User: How can a binder grip a surface where exposed hydrophobic side chains lie among acidic ones? My target is a DUF600 family protein, possibly one domain of it, and I have a 77-residue minibinder.

Target: MKAGDGLKSNQIHEDPKRLQEFYERIGNLLFSLLPDNWDHVVMGYFLEGEDHVPHQQILYDAQGGGDYLDLMEKVWDNETLEDAVLDLGDICAAMQEYCKSCGDDWQSITFRMQSDGSFSTQYDYNTIDYYDARYIQDWQSKSLD

Starting binder: IEVELPAELPPAGHLHQRFGLPYSPALAAELRRAVKRAFAERGLQAFVVAFKHPDPDTGIDILHFAAEYRRPKRPPR

The two are predicted to dock like this:
């Protein structure tokens, strides 16, 4: 077991298997909703401002093409994909509530995964100014590295 | 539950109505689809997310909706 989230958190997650289960659910759903030829995916889930309005970003590359594509551009024409993205947001919301109940009140998560199933997470604890173009541009630049 | 619609939709003044039903995922999904349809009636495609916050004073869940929307056409670019 580990305290895997905040630098300042004195709390240990009550059940580390539950956090692992959230990560597995996120990863499995990303596998199912991405097209067949991706190498890396970055998913961001953000609670914007004081009202904690949820936002999502899903960026992926096409097998070593070097450029990332915005999966959210595809939901407009695909109800099955829209439903899967909404399910992903629900998982992230449930995970945030669990983490918050353990004293780990992050405001965003960045979930990076490779097509082999390996993944990493990073958290942001600051109030998210989602509509500040600098914030999103910086997040995208950092996440694509 | 209470319902809070996006500001872009009329009637905004009805956002805090209490429904006689408890929260359920099925109710939230139905209301989300209704919000999406309300955008469609205005000629807009919408990606609508439902989220809830309990009112800390009353314990009544407030169901909110956030939307991104656009005019329908060929894939945007």
């Amino acid at each position: 077991m580990k305290a895997g989230d905040g630098l300042k958190s004195n709390q240990i997650h009550e059940d580390p298997k539950r956090l692992q289960e959230f990560y597995e659910r996120i990863g499995n759903l990303l596998f199912s909703l991405l097209p067949d030829n991706w190498d890396h995916v970055v998913m961001g889930y953000f609670l914007e401002g004081e009202d904690h309005v949820p936002h999502q970003q899903i960026l992926y590359d096409a097998q070593g093409g070097g450029d990332y594509l915005d999966l959210m551009e595809k939901v407009w024409d695909n109800e099955t994909l829209e439903d899967a993205v909404l399910d992903l947001g629900d998982i992230c919301a449930a995970m945030q509530e669990y983490c918050k109940s353990c004293g780990d009140d992050w405001q965003s998560i960045t979930f990076r995964m490779q097509s082999d199933g390996s993944f990493s997470t990073q958290y942001d604890y600051n109030t998210i100014d989602y509509y500040d173009a600098r914030y999103i541009q910086d997040w995208q630049s950092k996440s694509l590295d | 539950i209470e319902v809070e619609l996006p500001a872009e939709l009329p009637p905004a003044g009805h956002l805090h109505q209490r429904f006689g039903l408890p929260y359920s995922p099925a109710l939230a999904a139905e209301l989300r689809r209704a919000v999406k349809r309300a955008f469609a009636e205005r000629g807009l495609q919408a990606f609508v997310v439902a989220f809830k916050h309990p009112d800390p004073d009353t314990g009544i869940d407030i169901l909110h909706f956030a939307a991104e929307y656009r005019r329908p056409k060929r894939p945007p670019r």

Advisor: It has to cover the greasy groups without stranding charges away from water. Here, binder Phe47 nestles among target Met72, Val75, Trp76, Glu82, Val85 and Leu86, with polar contacts nearby. All structures and binding effects here come from computer models, not measurements. Each variant is built on and compared with the template, the best design so far.

User: In the binder's second strand, Val48 grazes target Leu86, and Val49 grazes Pro54 and Leu86. What would you anticipate from V48E with V49L?

Advisor: A large decline in predicted binding, with no reliable docking arrangement. Added charge or crowding could be responsible, but the mutations aren't separated.

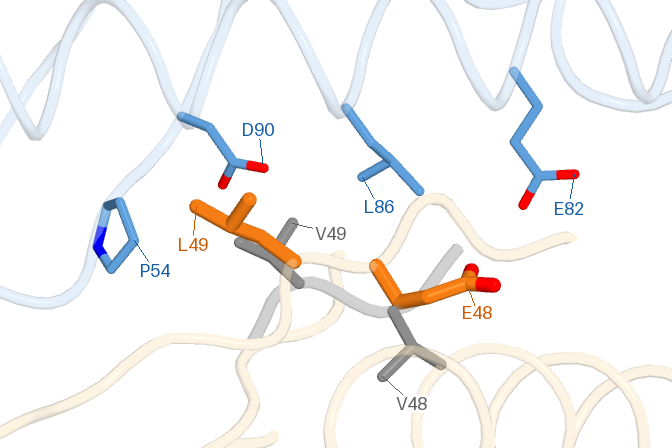
V48E and V49L near target Pro54, Glu82, Leu86 and Asp90, with old side chains gray, new ones orange and target residues blue. The close-ups each come from a single predicted structure, whose polar contacts are dashed; some don't hold up in repeat predictions, and the text doesn't count them.

User: Pro25, in the binder's first helix, has no stable target contact. Is P25E expected to enhance or reduce affinity?

Advisor: It is expected to do neither. Glutamate also stays clear of the target, and the template stands.

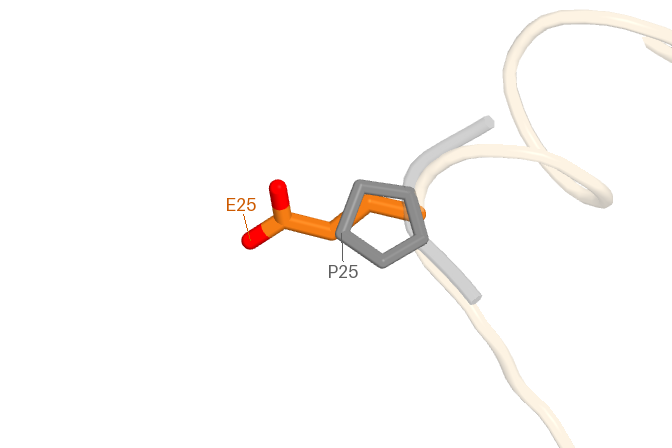
P25E, with no target residue close enough to draw.

User: In that helix, Arg32 forms a salt bridge with target Glu82 and rests on Leu86. Binder Arg70, in the third strand, lies against target Trp76. Does R32Q with R70E leave binding intact?

Advisor: No, it severely impairs predicted binding, leaving no dependable pose. Making the binder more negative probably suits this acidic site poorly, though neither mutation can be singled out here.

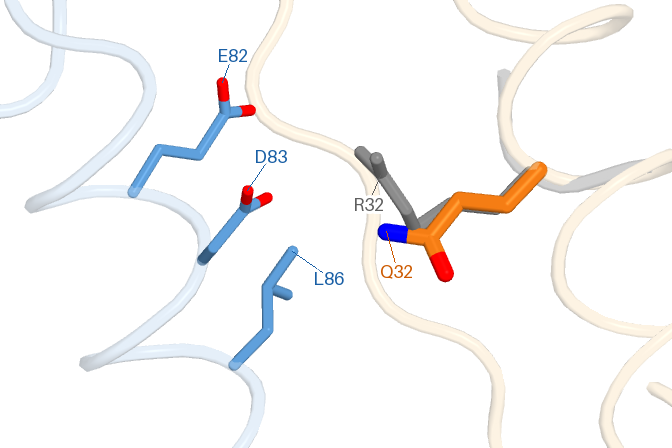
R32Q laid onto the template's pose, beside target Glu82, Asp83 and Leu86.

User: Binder Tyr69, in the third strand, brushes target Trp76. Is Y69T bad news?

Advisor: Neither good nor bad, by prediction. Threonine keeps that faint contact, suggesting the ring adds little. The mutation isn't kept.

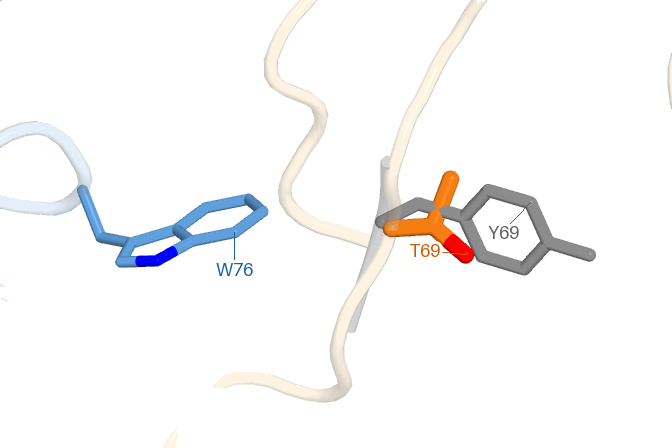
Y69T beside target Trp76.

User: What would you anticipate from R32E alone, reversing the charge that faces target Glu82 beside Leu86?

Advisor: A steep predicted decline. The binder finds no convincing placement, probably because repulsion replaces the salt bridge.

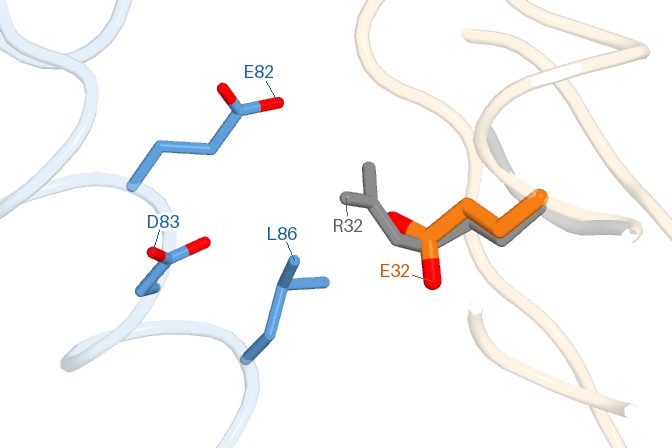
R32E laid onto the template's pose, near target Glu82, Asp83 and Leu86.

User: Binder His53, in the second strand, lightly touches target Asp51 and His52. Should H53Y enhance or reduce affinity?

Advisor: It is expected to reduce it. Tyrosine holds no lasting contact, so its larger ring may fit this spot poorly.

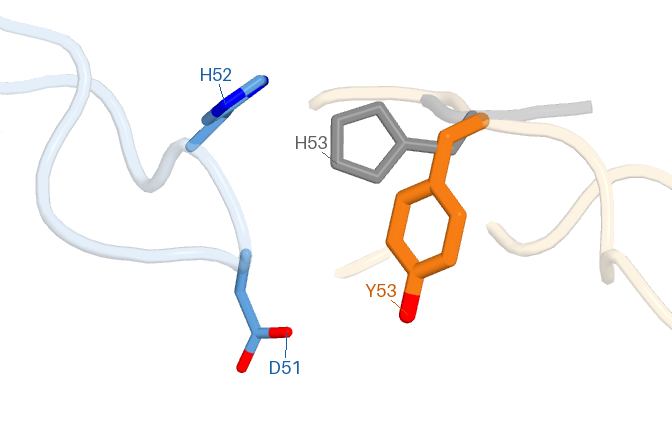
H53Y near target Asp51 and His52.

User: On the same binder strand, Phe51 sits against target Val53 and Pro54. Does F51V leave binding intact?

Advisor: No, modelled binding weakens. Valine keeps Pro54 but loses Val53, probably for lack of reach. Binder Gln45 gains a hydrogen bond to target Asp77, and binder Val49 settles against Pro54, without making up the loss.

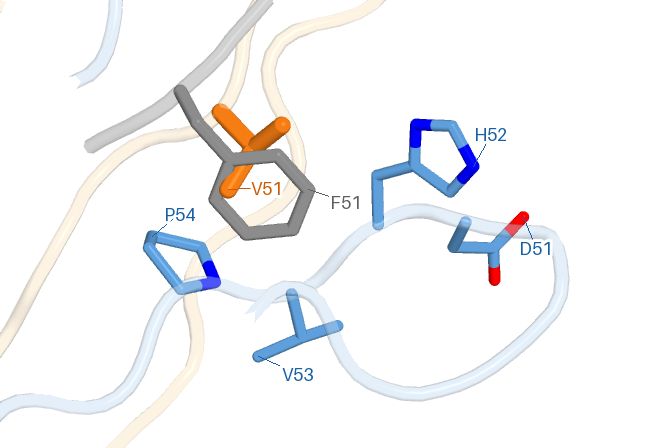
F51V with target Asp51, His52, Val53 and Pro54.

User: Is R70E alone bad news, given that the arginine leans on target Trp76?

Advisor: Yes, very bad news in the predictions, with no credible pose. Nearby target Glu73 and Asp77 plausibly repel glutamate. This mutation could account for the earlier double variant's decline, leaving the effect of R32Q unknown.

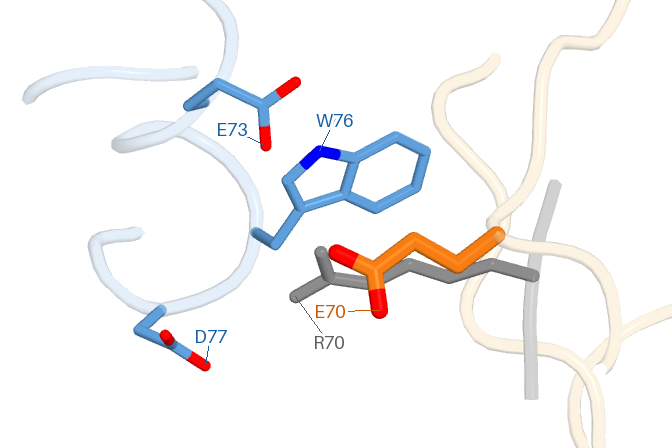
R70E laid onto the template's pose, near target Glu73, Trp76 and Asp77.

User: Lys36, in the binder's first helix, also forms a salt bridge with target Glu82. What would you anticipate from K36Q?

Advisor: A large predicted decline, and the docking becomes uncertain. The shorter, neutral glutamine apparently offers nothing to replace the bridge.

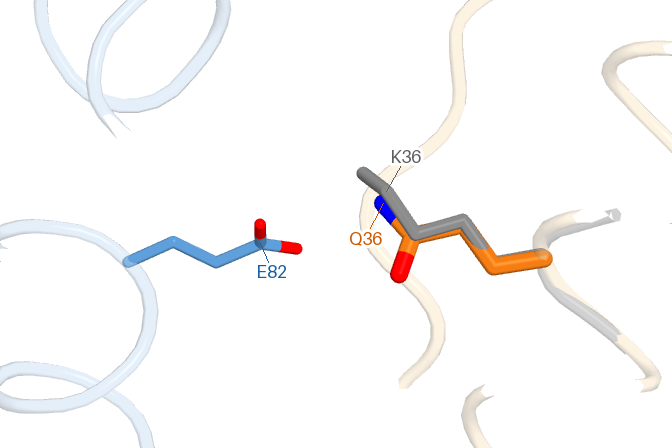
K36Q laid onto the template's pose, beside target Glu82.

User: Is K36Y, replacing that same partner of Glu82, expected to enhance or reduce affinity?

Advisor: It is expected to enhance it greatly, and this variant becomes the template. Tyr36 hydrogen-bonds to Glu82. Binder Gln45 gains a hydrogen bond to target Asp77, while binder His53 bonds to the backbone of target Glu50 and rests against His52. Positive charge thus seems dispensable at this position: tyrosine's long, rigid side chain may place a donor where glutamine cannot.

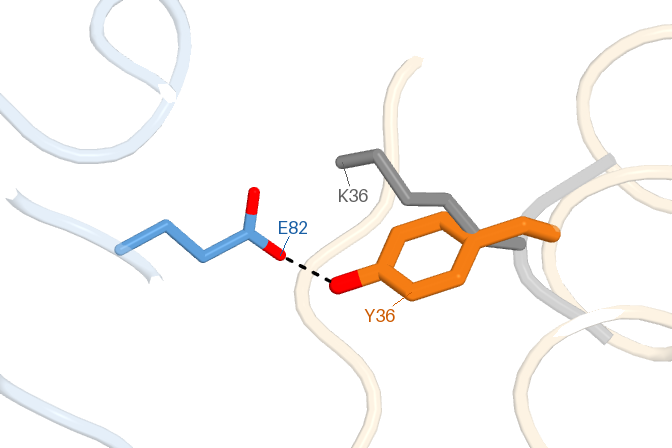
K36Y beside target Glu82.

User: Does F51Q leave binding intact, replacing the ring that covers target Val53 and Pro54?

Advisor: No, predicted binding suffers badly. Glutamine retains only Pro54. Binder His53 loses target Glu50 and His52, and binder His64 loses target Asp51, although binder Arg18 gains a salt bridge to Asp51. As with valine, the likely problem is inadequate hydrophobic cover.

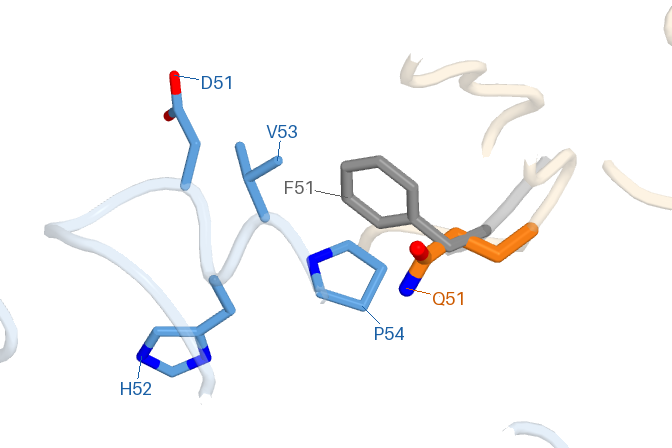
F51Q with target Asp51, His52, Val53 and Pro54.

User: Binder His53 now hydrogen-bonds to the backbone of target Glu50 and Asp51, and lies against Asp51 and His52. Is H53L bad news?

Advisor: Yes, computed binding falls. Leucine touches Asp51, but its side chain cannot hydrogen-bond. Binder His64 and Glu68 lose packing and Arg70 loses a bridge to target Asp77, while binder Lys73 gains one to target Glu73. Together with the tyrosine result, this suggests a compact polar ring fits best.

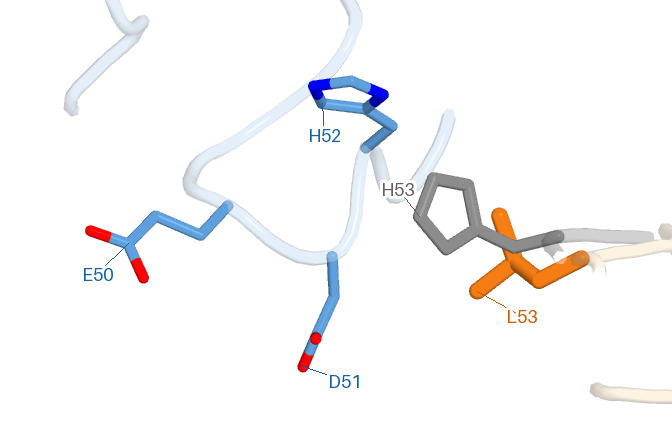
H53L near target Glu50, Asp51 and His52.

User: What would you anticipate from R32K, which keeps the charge of the arginine on target Glu82 and Leu86?

Advisor: A predicted decline. The binder docks differently, with lysine just skimming target Gln56 and Gln57. Arginine's broad, flat tip probably matters along with its charge.

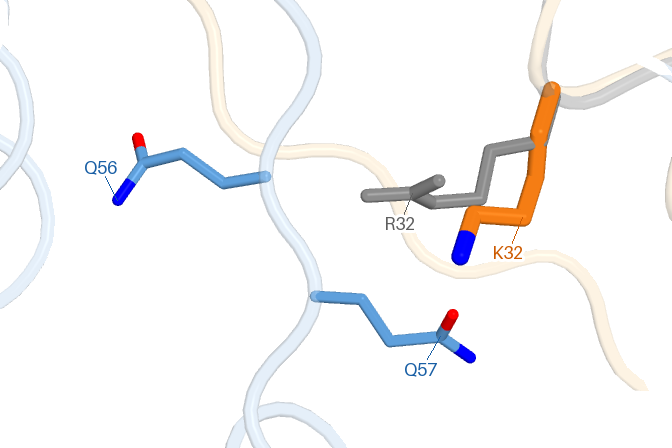
R32K near target Gln56 and Gln57, with the old binder laid onto the new pose.

User: In the binder's third strand, Ala66 grazes target Val53, and Tyr69 grazes target Trp76. Should A66S with Y69N enhance or reduce affinity?

Advisor: It is expected to reduce it sharply, and no trustworthy pose emerges. Such faint contacts don't explain this; the pair may unsettle the strand.

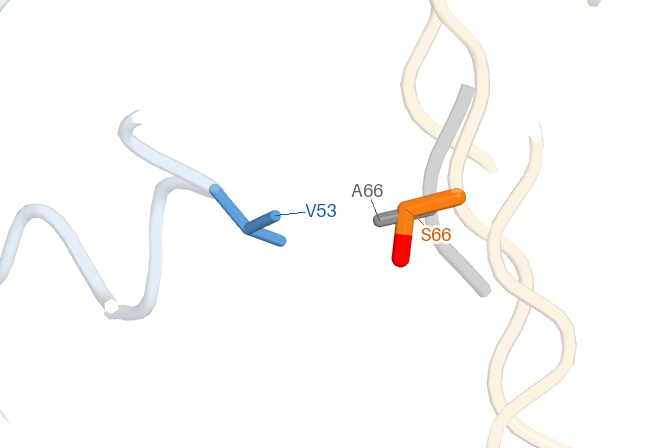
A66S laid onto the template's pose, beside target Val53.

User: The binder's third-strand Ile60 has no persistent contact, and its loop residue Lys73 brushes target Glu73. Does I60E with K73P leave binding intact?

Advisor: Yes, predicted binding is essentially untouched, and the template stays. Neither new residue engages the target. Binder Gln45 loses its hydrogen bond to the backbone of target Trp76, and binder Glu68 its packing on that residue, apparently at little cost.

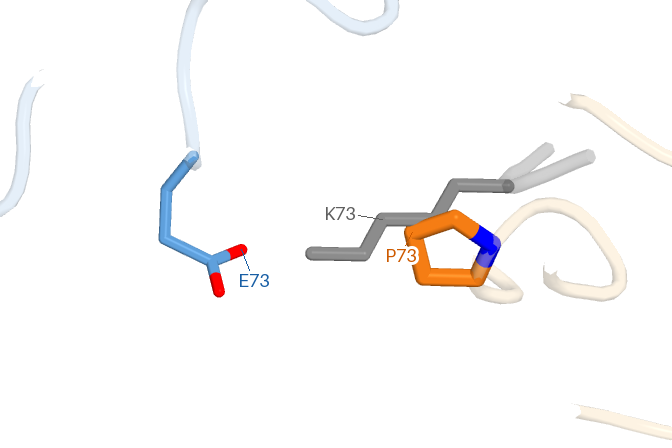
K73P near target Glu73.

User: In this template, binder Arg70 bridges to target Glu73 and Asp77 while resting on Trp76. Is R70K bad news?

Advisor: Neither good nor bad, as modelled, so arginine stays. Lysine keeps the Trp76 contact without the bridges. Given glutamate's result, a long, positive side chain seems sufficient.

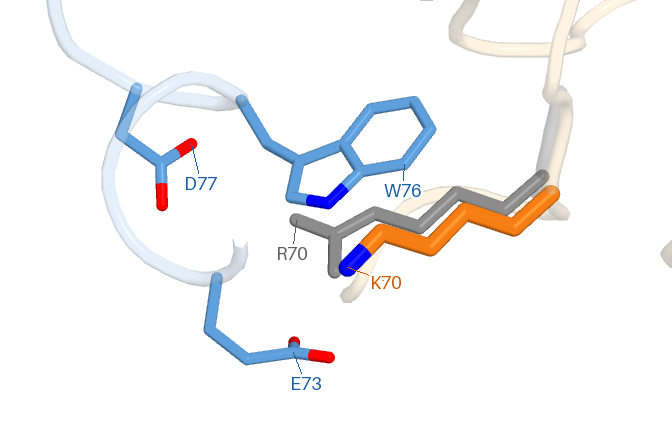
R70K with target Glu73, Trp76 and Asp77.

User: Binder Val49 skims target Pro54 and Leu86, and binder Tyr69 skims target Trp76. What would you anticipate from V49A with Y69W?

Advisor: A large predicted decline. Both positions lose touch with the target. Salt bridges from binder Lys52 to target Glu97 and binder Arg70 to target Asp77 disappear, though binder Lys73 gains one to target Glu73. The sheet may shift, through either mutation or both.

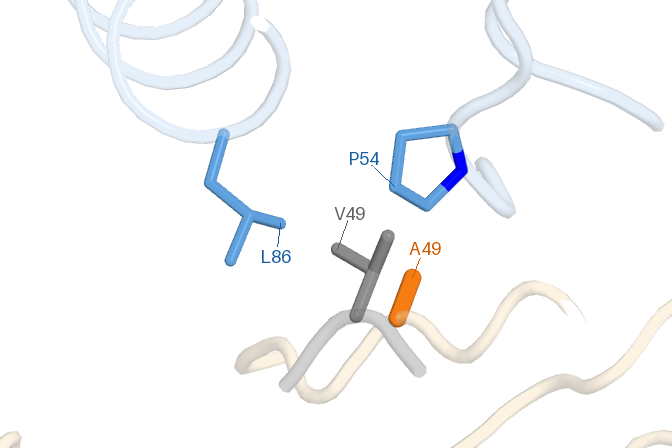
V49A near target Pro54 and Leu86.

User: Binder loop residues Ile1 and Ala12 make no regular target contact. Is I1L with A12P expected to enhance or reduce affinity?

Advisor: It is expected to enhance it, and both mutations join the template. Neither new residue engages the target, so contacts don't explain the gain. Proline might stiffen its loop, but its effect isn't isolated.

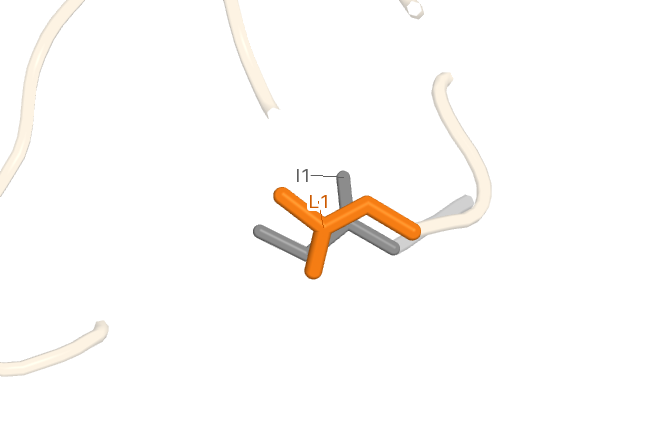
I1L, with no target residue close enough to draw.

User: Which design comes out best overall?

Advisor: The one carrying I1L, A12P and K36Y. Its predicted binding is far better than the starting binder's, and its interface is modelled with confidence.

Final binder: LEVELPAELPPPGHLHQRFGLPYSPALAAELRRAVYRAFAERGLQAFVVAFKHPDPDTGIDILHFAAEYRRPKRPPR

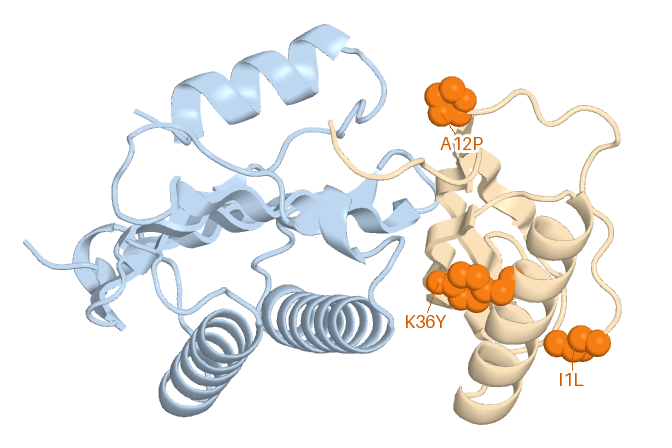
The final complex, with the target pale blue, the binder pale orange and the side chains changed by I1L, A12P and K36Y as orange spheres.

User: What does this target want from a binder?

Advisor: The predictions favor aromatic cover bordered by well-placed hydrogen-bond donors and positive charges. Binder Phe47 covers the patch around target Trp76 and Leu86, with binder Gln45 bonding alongside, though no variant tests either. Binder position 51 favors a large hydrophobic ring over target Val53 and Pro54.

Facing target Glu82, the binder does best with arginine at 32 and tyrosine at 36. It favors histidine at 53 for the backbone of target Glu50 and Asp51, and arginine or lysine at 70 against target Trp76.

The predictions argue against glutamate at binder positions 32 or 70, lysine at 32, glutamine at 36, smaller or polar residues at 51, and leucine or tyrosine at 53. Paired mutations in the binder's strands also call for caution, even where those residues hardly reach the target.